Interviewer: The target is the DNA-binding transcriptional regulator Cro, from an uncultured Caudovirales phage.

Target sequence: MQMEKSTAIRLAGSQTKLAAILGISQAAIAQWGEDVPMMRIYQLKSLKPKWFKNQEKKSLPPLTMAQ

Starting minibinder: SEEEEVSSAEIREAREAVSQFSKADREMLKRQAKESPGRGKDPLHIGYLVLKAARKGRPVRLSRSNAKAFRQALRIMRAVRAARQ

Predicted complex (target, then binder):
């Protein structure tokens, strides 16, 4: 399972909001590469299961695919 | 706030799950645990500290909020273990 950092930030609304959701600092997120670390993906799936429903269904999210 | 003792069964389960991690995943856990020192209720930080303390063979006691964070860490470790099987 993969998720880009930019995608997680967009879903959370900001890097600061993503940090609050995860219980870590914004600086910690800044240290990530372009992908969300695997363990944080599992943490997000537990906290925000709706963020992952589109990936399990073949559905095309209008915001990212219709552009 | 009252402390609670983390059950030995939960510690064993967490340790077993982490043993299924790749070396890279274990290093990532260690790095992420260090990135949230002190005040954060980061489940990975708490999970790492509990496992580190448990190697000494003594009971592990946590505040209520840290115990909640540890249970979230356990859910993450279970999920990673399931993905590795």
């Amino acid at each position: 399972m993969q998720m880009e950092k930019s995608t997680a930030i967009r879903l959370a609304g900001s890097q600061t909001k993503l940090a609050a959701i995860l219980g870590i600092s914004q600086a910690a997120i800044a240290q990530w590469g372009e992908d969300v670390p695997m363990m944080r993906i599992y943490q997000l799936k537990s906290l925000k299961p709706k963020w992952f429903k589109n990936q399990e269904k073949k559905s095309l999210p209008p915001l990212t695919m219709a552009q | 706030s009252e402390e609670e003792e983390v059950s030995s069964a939960e510690i064993r389960e967490a340790r077993e799950a982490v043993s299924q991690f790749s070396k890279a995943d274990r290093e990532m856990l260690k790095r992420q645990a260090k990135e949230s020192p002190g005040r954060g209720k980061d489940p990975l930080h708490i999970g790492y500290l509990v496992l580190k303390a448990a190697r000494k063979g003594r009971p592990v006691r946590l505040s209520r909020s840290n115990a909640k964070a540890f249970r979230q860490a356990l859910r993450i470790m279970r999920a990673v273990r399931a993905a590795r099987q």

Designer: Every structure and change in binding described here is a prediction, not a measurement.

Interviewer: The first trial is p.Pro43Gln, in the binder's third helix, where proline rests against target Gln43. What happens?

Designer: Predicted binding is about the same, so the starting design remains the incumbent. The glutamine finds no lasting contact, and the binder sits differently on the target.

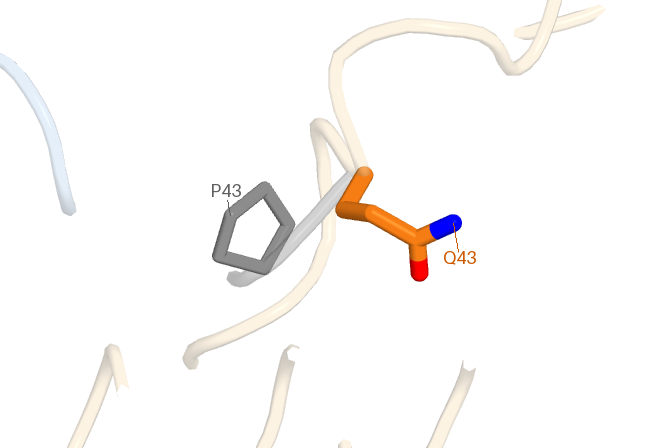
The p.Pro43Gln site, with the old binder overlaid on the new pose, old side chain gray and new orange, and no target residue (otherwise blue) near enough to draw. Here and below, any dashes link polar atoms that lie close in one sampled model; only those that persist from model to model count as bonds in the text.

Interviewer: Binder Met28, in helix 2, lies against target Pro37. What about p.Met28Lys?

Designer: It is predicted to bind worse and is dropped. No reliable pose emerges, perhaps because a charge suits this nonpolar contact poorly.

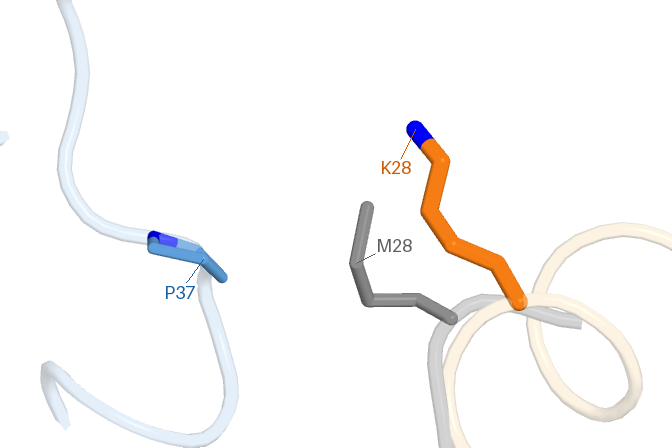
Here p.Met28Lys is overlaid on the earlier pose, beside target Pro37.

Interviewer: The binder's loop residue Asp42 touches target Ile24 and forms a salt bridge with Arg40. How does p.Asp42Lys fare?

Designer: The modelled interaction gets weaker, so aspartate stays. The binder's placement becomes uncertain, plausibly because a positive charge now faces the arginine.

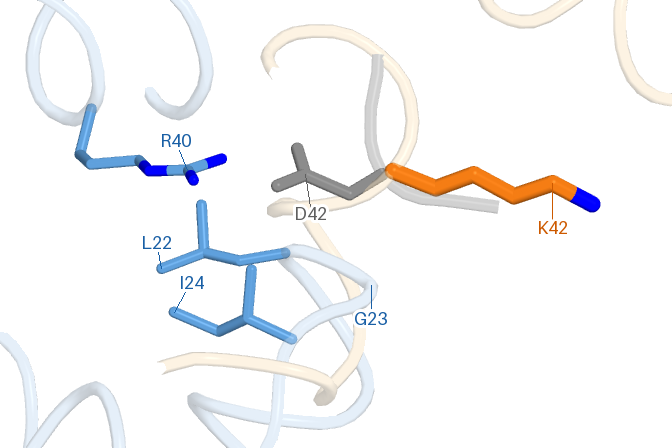
An overlay of p.Asp42Lys on the earlier pose, with target Ile24 and Arg40.

Interviewer: And p.Gln32Arg? That helix 2 glutamine leans on target Pro37 and Arg40.

Designer: It is predicted to be harmful, and we keep glutamine. The pose is unsettled; the new arginine may repel target Arg40.

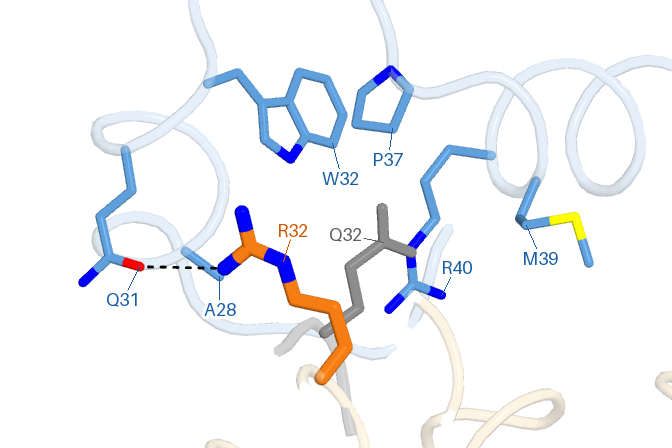
The p.Gln32Arg site, with target Trp32, Pro37 and Arg40.

Interviewer: What does p.Asp42Ile do to the position that touches target Ile24 and pairs with Arg40?

Designer: Predicted binding is weaker, so it is set aside. There is no dependable pose. Isoleucine could in principle pack against Ile24, but it cannot replace the salt bridge.

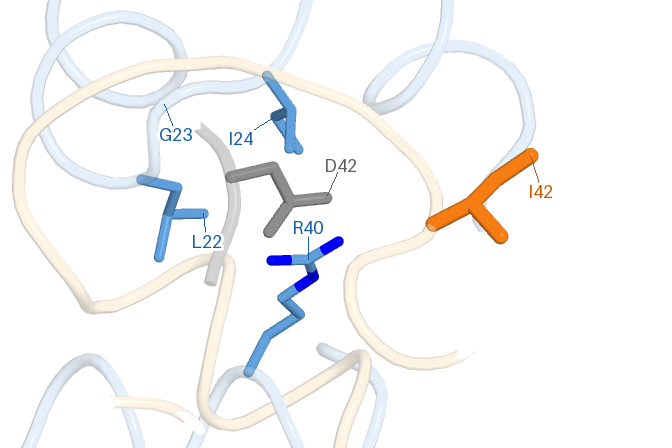
An overlay of p.Asp42Ile on the earlier pose, near target Ile24 and Arg40.

Interviewer: Take p.Gln32Lys, again at the glutamine against target Pro37 and Arg40.

Designer: This variant is predicted to bind worse and is discarded. It too lacks a clear pose, which suggests that positive charge is unwelcome beside Arg40.

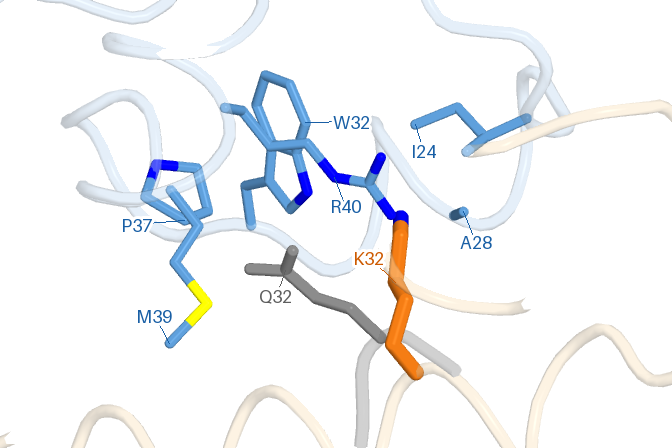
Here p.Gln32Lys is laid onto the earlier pose, with target Pro37 and Arg40.

Interviewer: Binder Glu35, in a loop, only grazes target Ser25, Ala28 and Gln31. What comes of p.Glu35Asp?

Designer: It is predicted to be harmless but no help, so the incumbent stands. Aspartate just brushes Gln31. The charge is preserved, and there was probably little contact to lose.

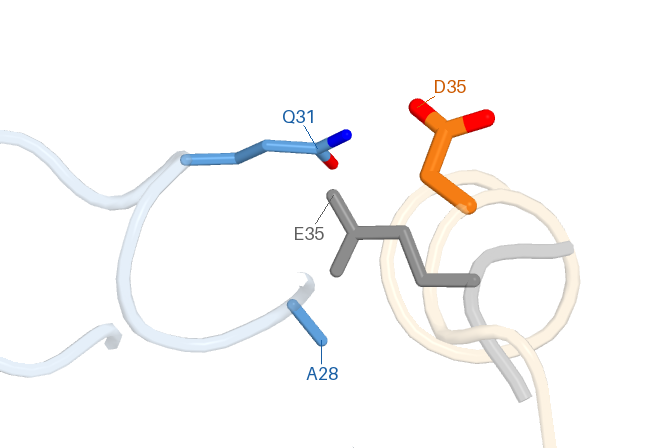
The p.Glu35Asp site, with target Ala28 and Gln31.

Interviewer: In the binder's fourth helix, Ile76 meets target Gln43. What about p.Ile76Pro?

Designer: The modelled interaction gets weaker, and isoleucine stays. No trustworthy pose is found. Proline cannot donate a backbone hydrogen bond and probably distorts the helix.

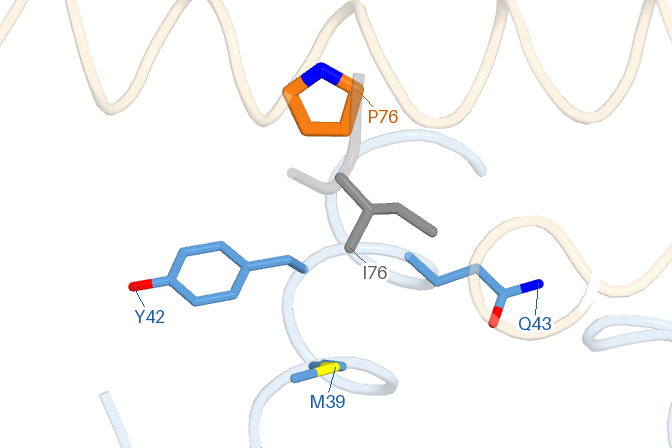
An overlay of p.Ile76Pro on the earlier pose, with target Tyr42 and Gln43.

Interviewer: On the same helix, Ala79 touches target Tyr42. How does p.Ala79Leu do?

Designer: It is predicted to bind better and becomes the incumbent. Leucine keeps Tyr42 and also reaches target Lys45 and Ser46, so the larger nonpolar side chain seems to cover surface that alanine leaves open.

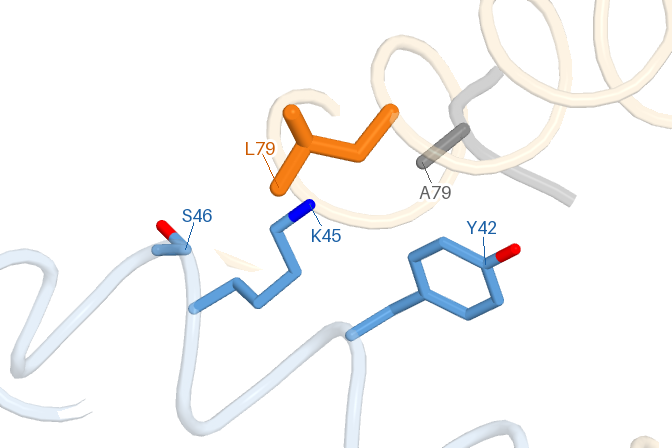
The p.Ala79Leu site, with target Tyr42, Lys45 and Ser46.

Interviewer: In this incumbent, binder Met28 rests on target Met38. What does p.Met28Ser bring?

Designer: Predicted binding is stronger, and we carry it forward. Serine sits against target Met39 and hydrogen-bonds to its backbone. Binder Leu29 gains contact with Met39, and Gln32 touches and hydrogen-bonds to Arg40. Meanwhile, binder Asp25 loses target Met38, Pro43 loses its packing on Gln43, and Leu79 loses Tyr42. A small hydroxyl may let helix 2 settle where the long, charged lysine could not.

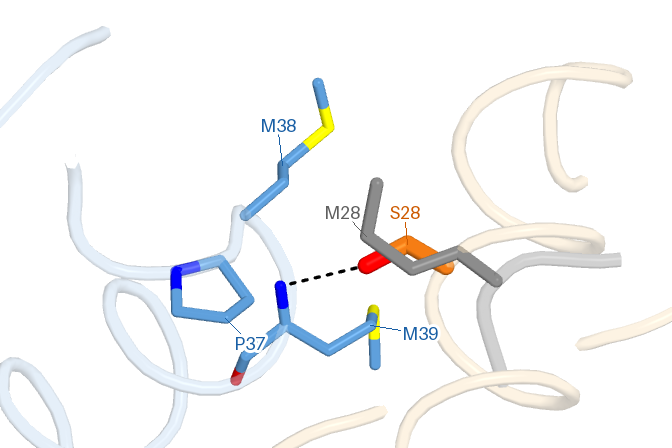
The p.Met28Ser site, with target Pro37, Met38 and Met39.

Interviewer: Binder Pro43 now only skims target Leu22 and Gln43. And p.Pro43Leu?

Designer: It is predicted to bind far worse, so proline stays. The pose becomes unreliable. Such faint contacts don't explain that, especially as glutamine was tolerated here in the starting design.

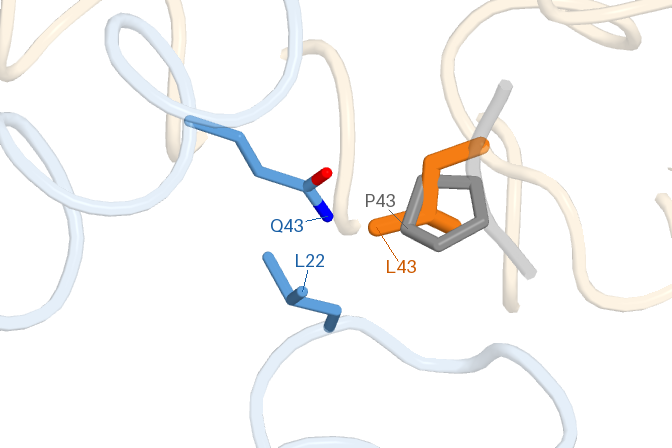
The p.Pro43Leu site, with target Leu22 and Gln43.

Interviewer: Binder Ile76 now lies against target Tyr42 and Gln43. What happens with p.Ile76Leu?

Designer: Predicted binding hardly changes, and the incumbent stays. Leucine holds both contacts, as suits a similar, helix-friendly side chain. Elsewhere, gains and losses may cancel: the hydrogen bond to the target's Met39 backbone, for example, passes from binder Ser28 to Gln32.

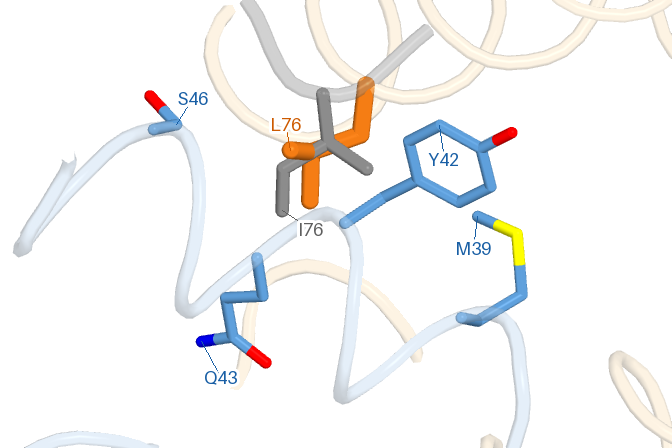
The p.Ile76Leu site, with target Tyr42 and Gln43.

Interviewer: The binder's loop residue Phe21 presses on target Met39. What about p.Phe21Tyr?

Designer: The modelled interaction gets much weaker, and we keep phenylalanine. Tyrosine hardly reaches Met39. Its hydroxyl may be awkward in this nonpolar spot, displacing the ring.

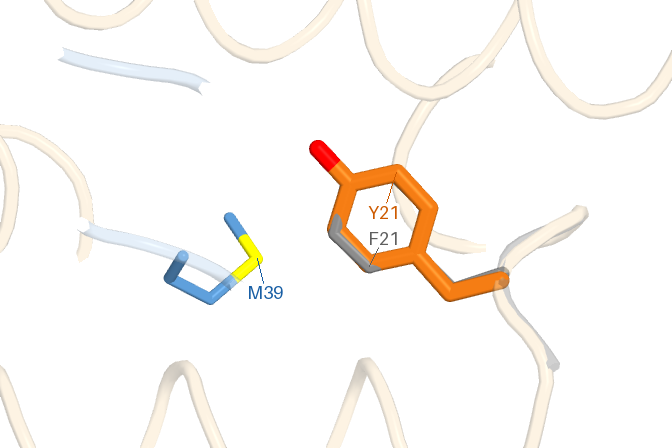
The p.Phe21Tyr site, with target Met39.

Interviewer: Binder Leu44, in helix 3, contacts target Met39 and Arg40. How does p.Leu44Tyr turn out?

Designer: It is predicted to be very harmful and is dropped. Tyrosine keeps both contacts and hydrogen-bonds to the Met39 backbone, and binder Pro43 regains target Gln43. But Ser28 loses its bond to that backbone, and Leu79 loses target Lys45. The bulky ring may disturb its neighbours, so a new hydrogen bond need not be a net gain.

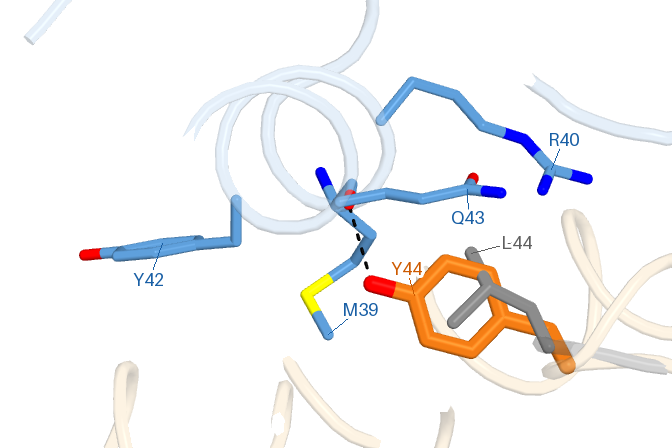
The p.Leu44Tyr site, with target Met39 and Arg40.

Interviewer: This trial combines p.Ala24Lys and p.Lys41Phe. Binder Ala24, in helix 2, has no lasting target contact, while Lys41, in a loop, touches target Gly23.

Designer: Together they are predicted to be helpful, and both enter the incumbent. Lys24 still has no stable partner, and Phe41 only grazes target Leu22 and Gly23. Binder Glu35, however, gains contact with target Ala28, a hydrogen bond to Trp32 and a salt bridge with Arg40, while Gln32 loses its hydrogen bond to Arg40. The benefit may be indirect, and neither substitution can be credited alone.

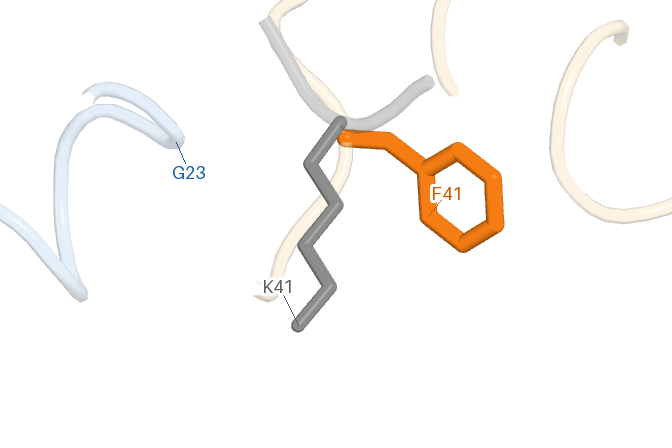
The p.Lys41Phe site, with target Gly23.

Interviewer: Binder Asp25, in helix 2, currently makes no regular contact with the target. What does p.Asp25Ile do?

Designer: The modelled interaction gets stronger, giving a new incumbent. Isoleucine nestles against target Met38 and Met39, and binder Lys24 now reaches Met38 too. Those methionines probably prefer a hydrocarbon neighbour to a carboxylate.

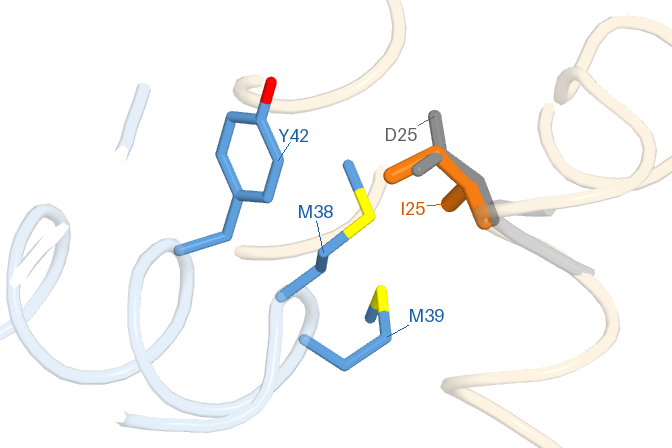
The p.Asp25Ile site, with target Met38, Met39 and Tyr42.

Interviewer: The binder's loop residue Pro37 lightly brushes target Gly23, Ile24 and Ser25. What about p.Pro37Glu?

Designer: Predicted binding is much weaker, so proline is retained. No convincing pose remains. Its slight contacts don't account for this; proline's rigidity may hold the loop in shape.

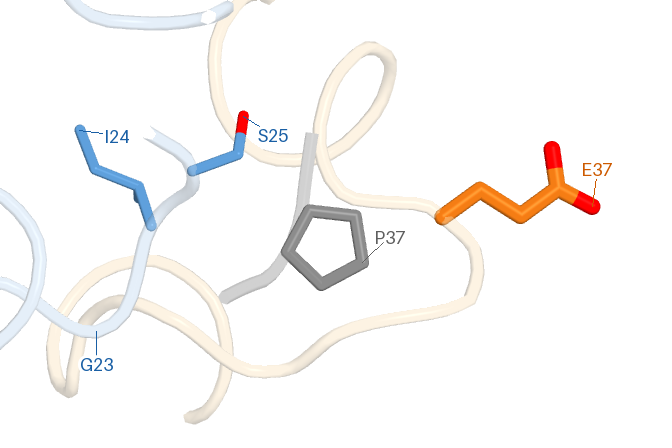
An overlay of p.Pro37Glu on the earlier pose, with target Gly23, Ile24 and Ser25.

Interviewer: And p.Asp42Ala, where the binder's aspartate still touches target Ile24 and pairs with Arg40?

Designer: It is predicted to bind far worse and is rejected. The pose is again uncertain. Positive, bulky nonpolar and small replacements all remove the carboxylate, which points to the salt bridge as the likely requirement.

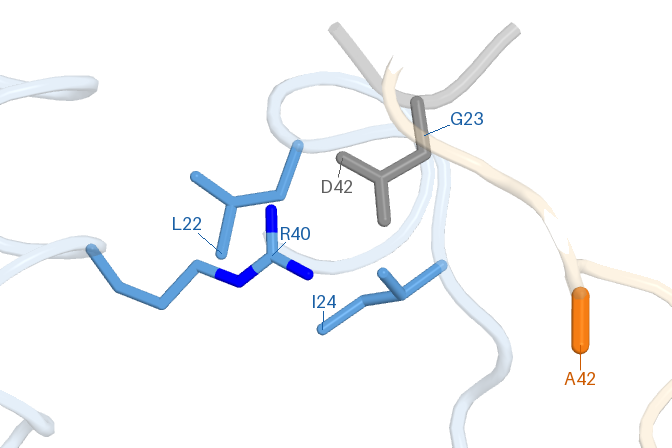
Here p.Asp42Ala is laid onto the earlier pose, with target Ile24 and Arg40.

Interviewer: Which design comes out best overall?

Designer: The one carrying p.Ala24Lys, p.Asp25Ile, p.Met28Ser, p.Lys41Phe and p.Ala79Leu. It is predicted to bind far better than the start, with a confidently modelled interface.

Final sequence: SEEEEVSSAEIREAREAVSQFSKKIRESLKRQAKESPGRGFDPLHIGYLVLKAARKGRPVRLSRSNAKAFRQALRIMRLVRAARQ

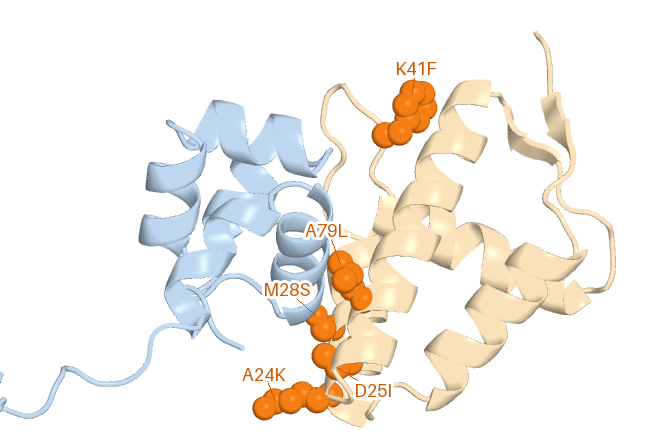
The whole final complex, with the target pale blue, the binder pale orange and side chains that differ from the start as orange spheres.

Interviewer: So what does this target want from a binder?

Designer: The predictions favor nonpolar cover for target Met38 and Met39, supplied mainly by binder Ile25, Leu29 and Leu44, with a small Ser28 hydrogen-bonding to the Met39 backbone. Around target Arg40, they favor acidic Asp42 and Glu35 alongside neutral Gln32. Along target Tyr42 to Ser46, they favor an intact helix with nonpolar side chains: isoleucine or leucine at 76, then Leu79, Val80 and Ala83. The binder's loop also hydrogen-bonds through Ser36 to target Ser25 and through Gly38 to the Gly23 backbone.

On the binder, the predictions argue against positive charge at 28 or 32, losing the aspartate at 42, tyrosine at 21 or 44, and proline at 76. They also favor keeping Pro37 and Pro43 over glutamate and leucine respectively, since even residues with little target contact can matter.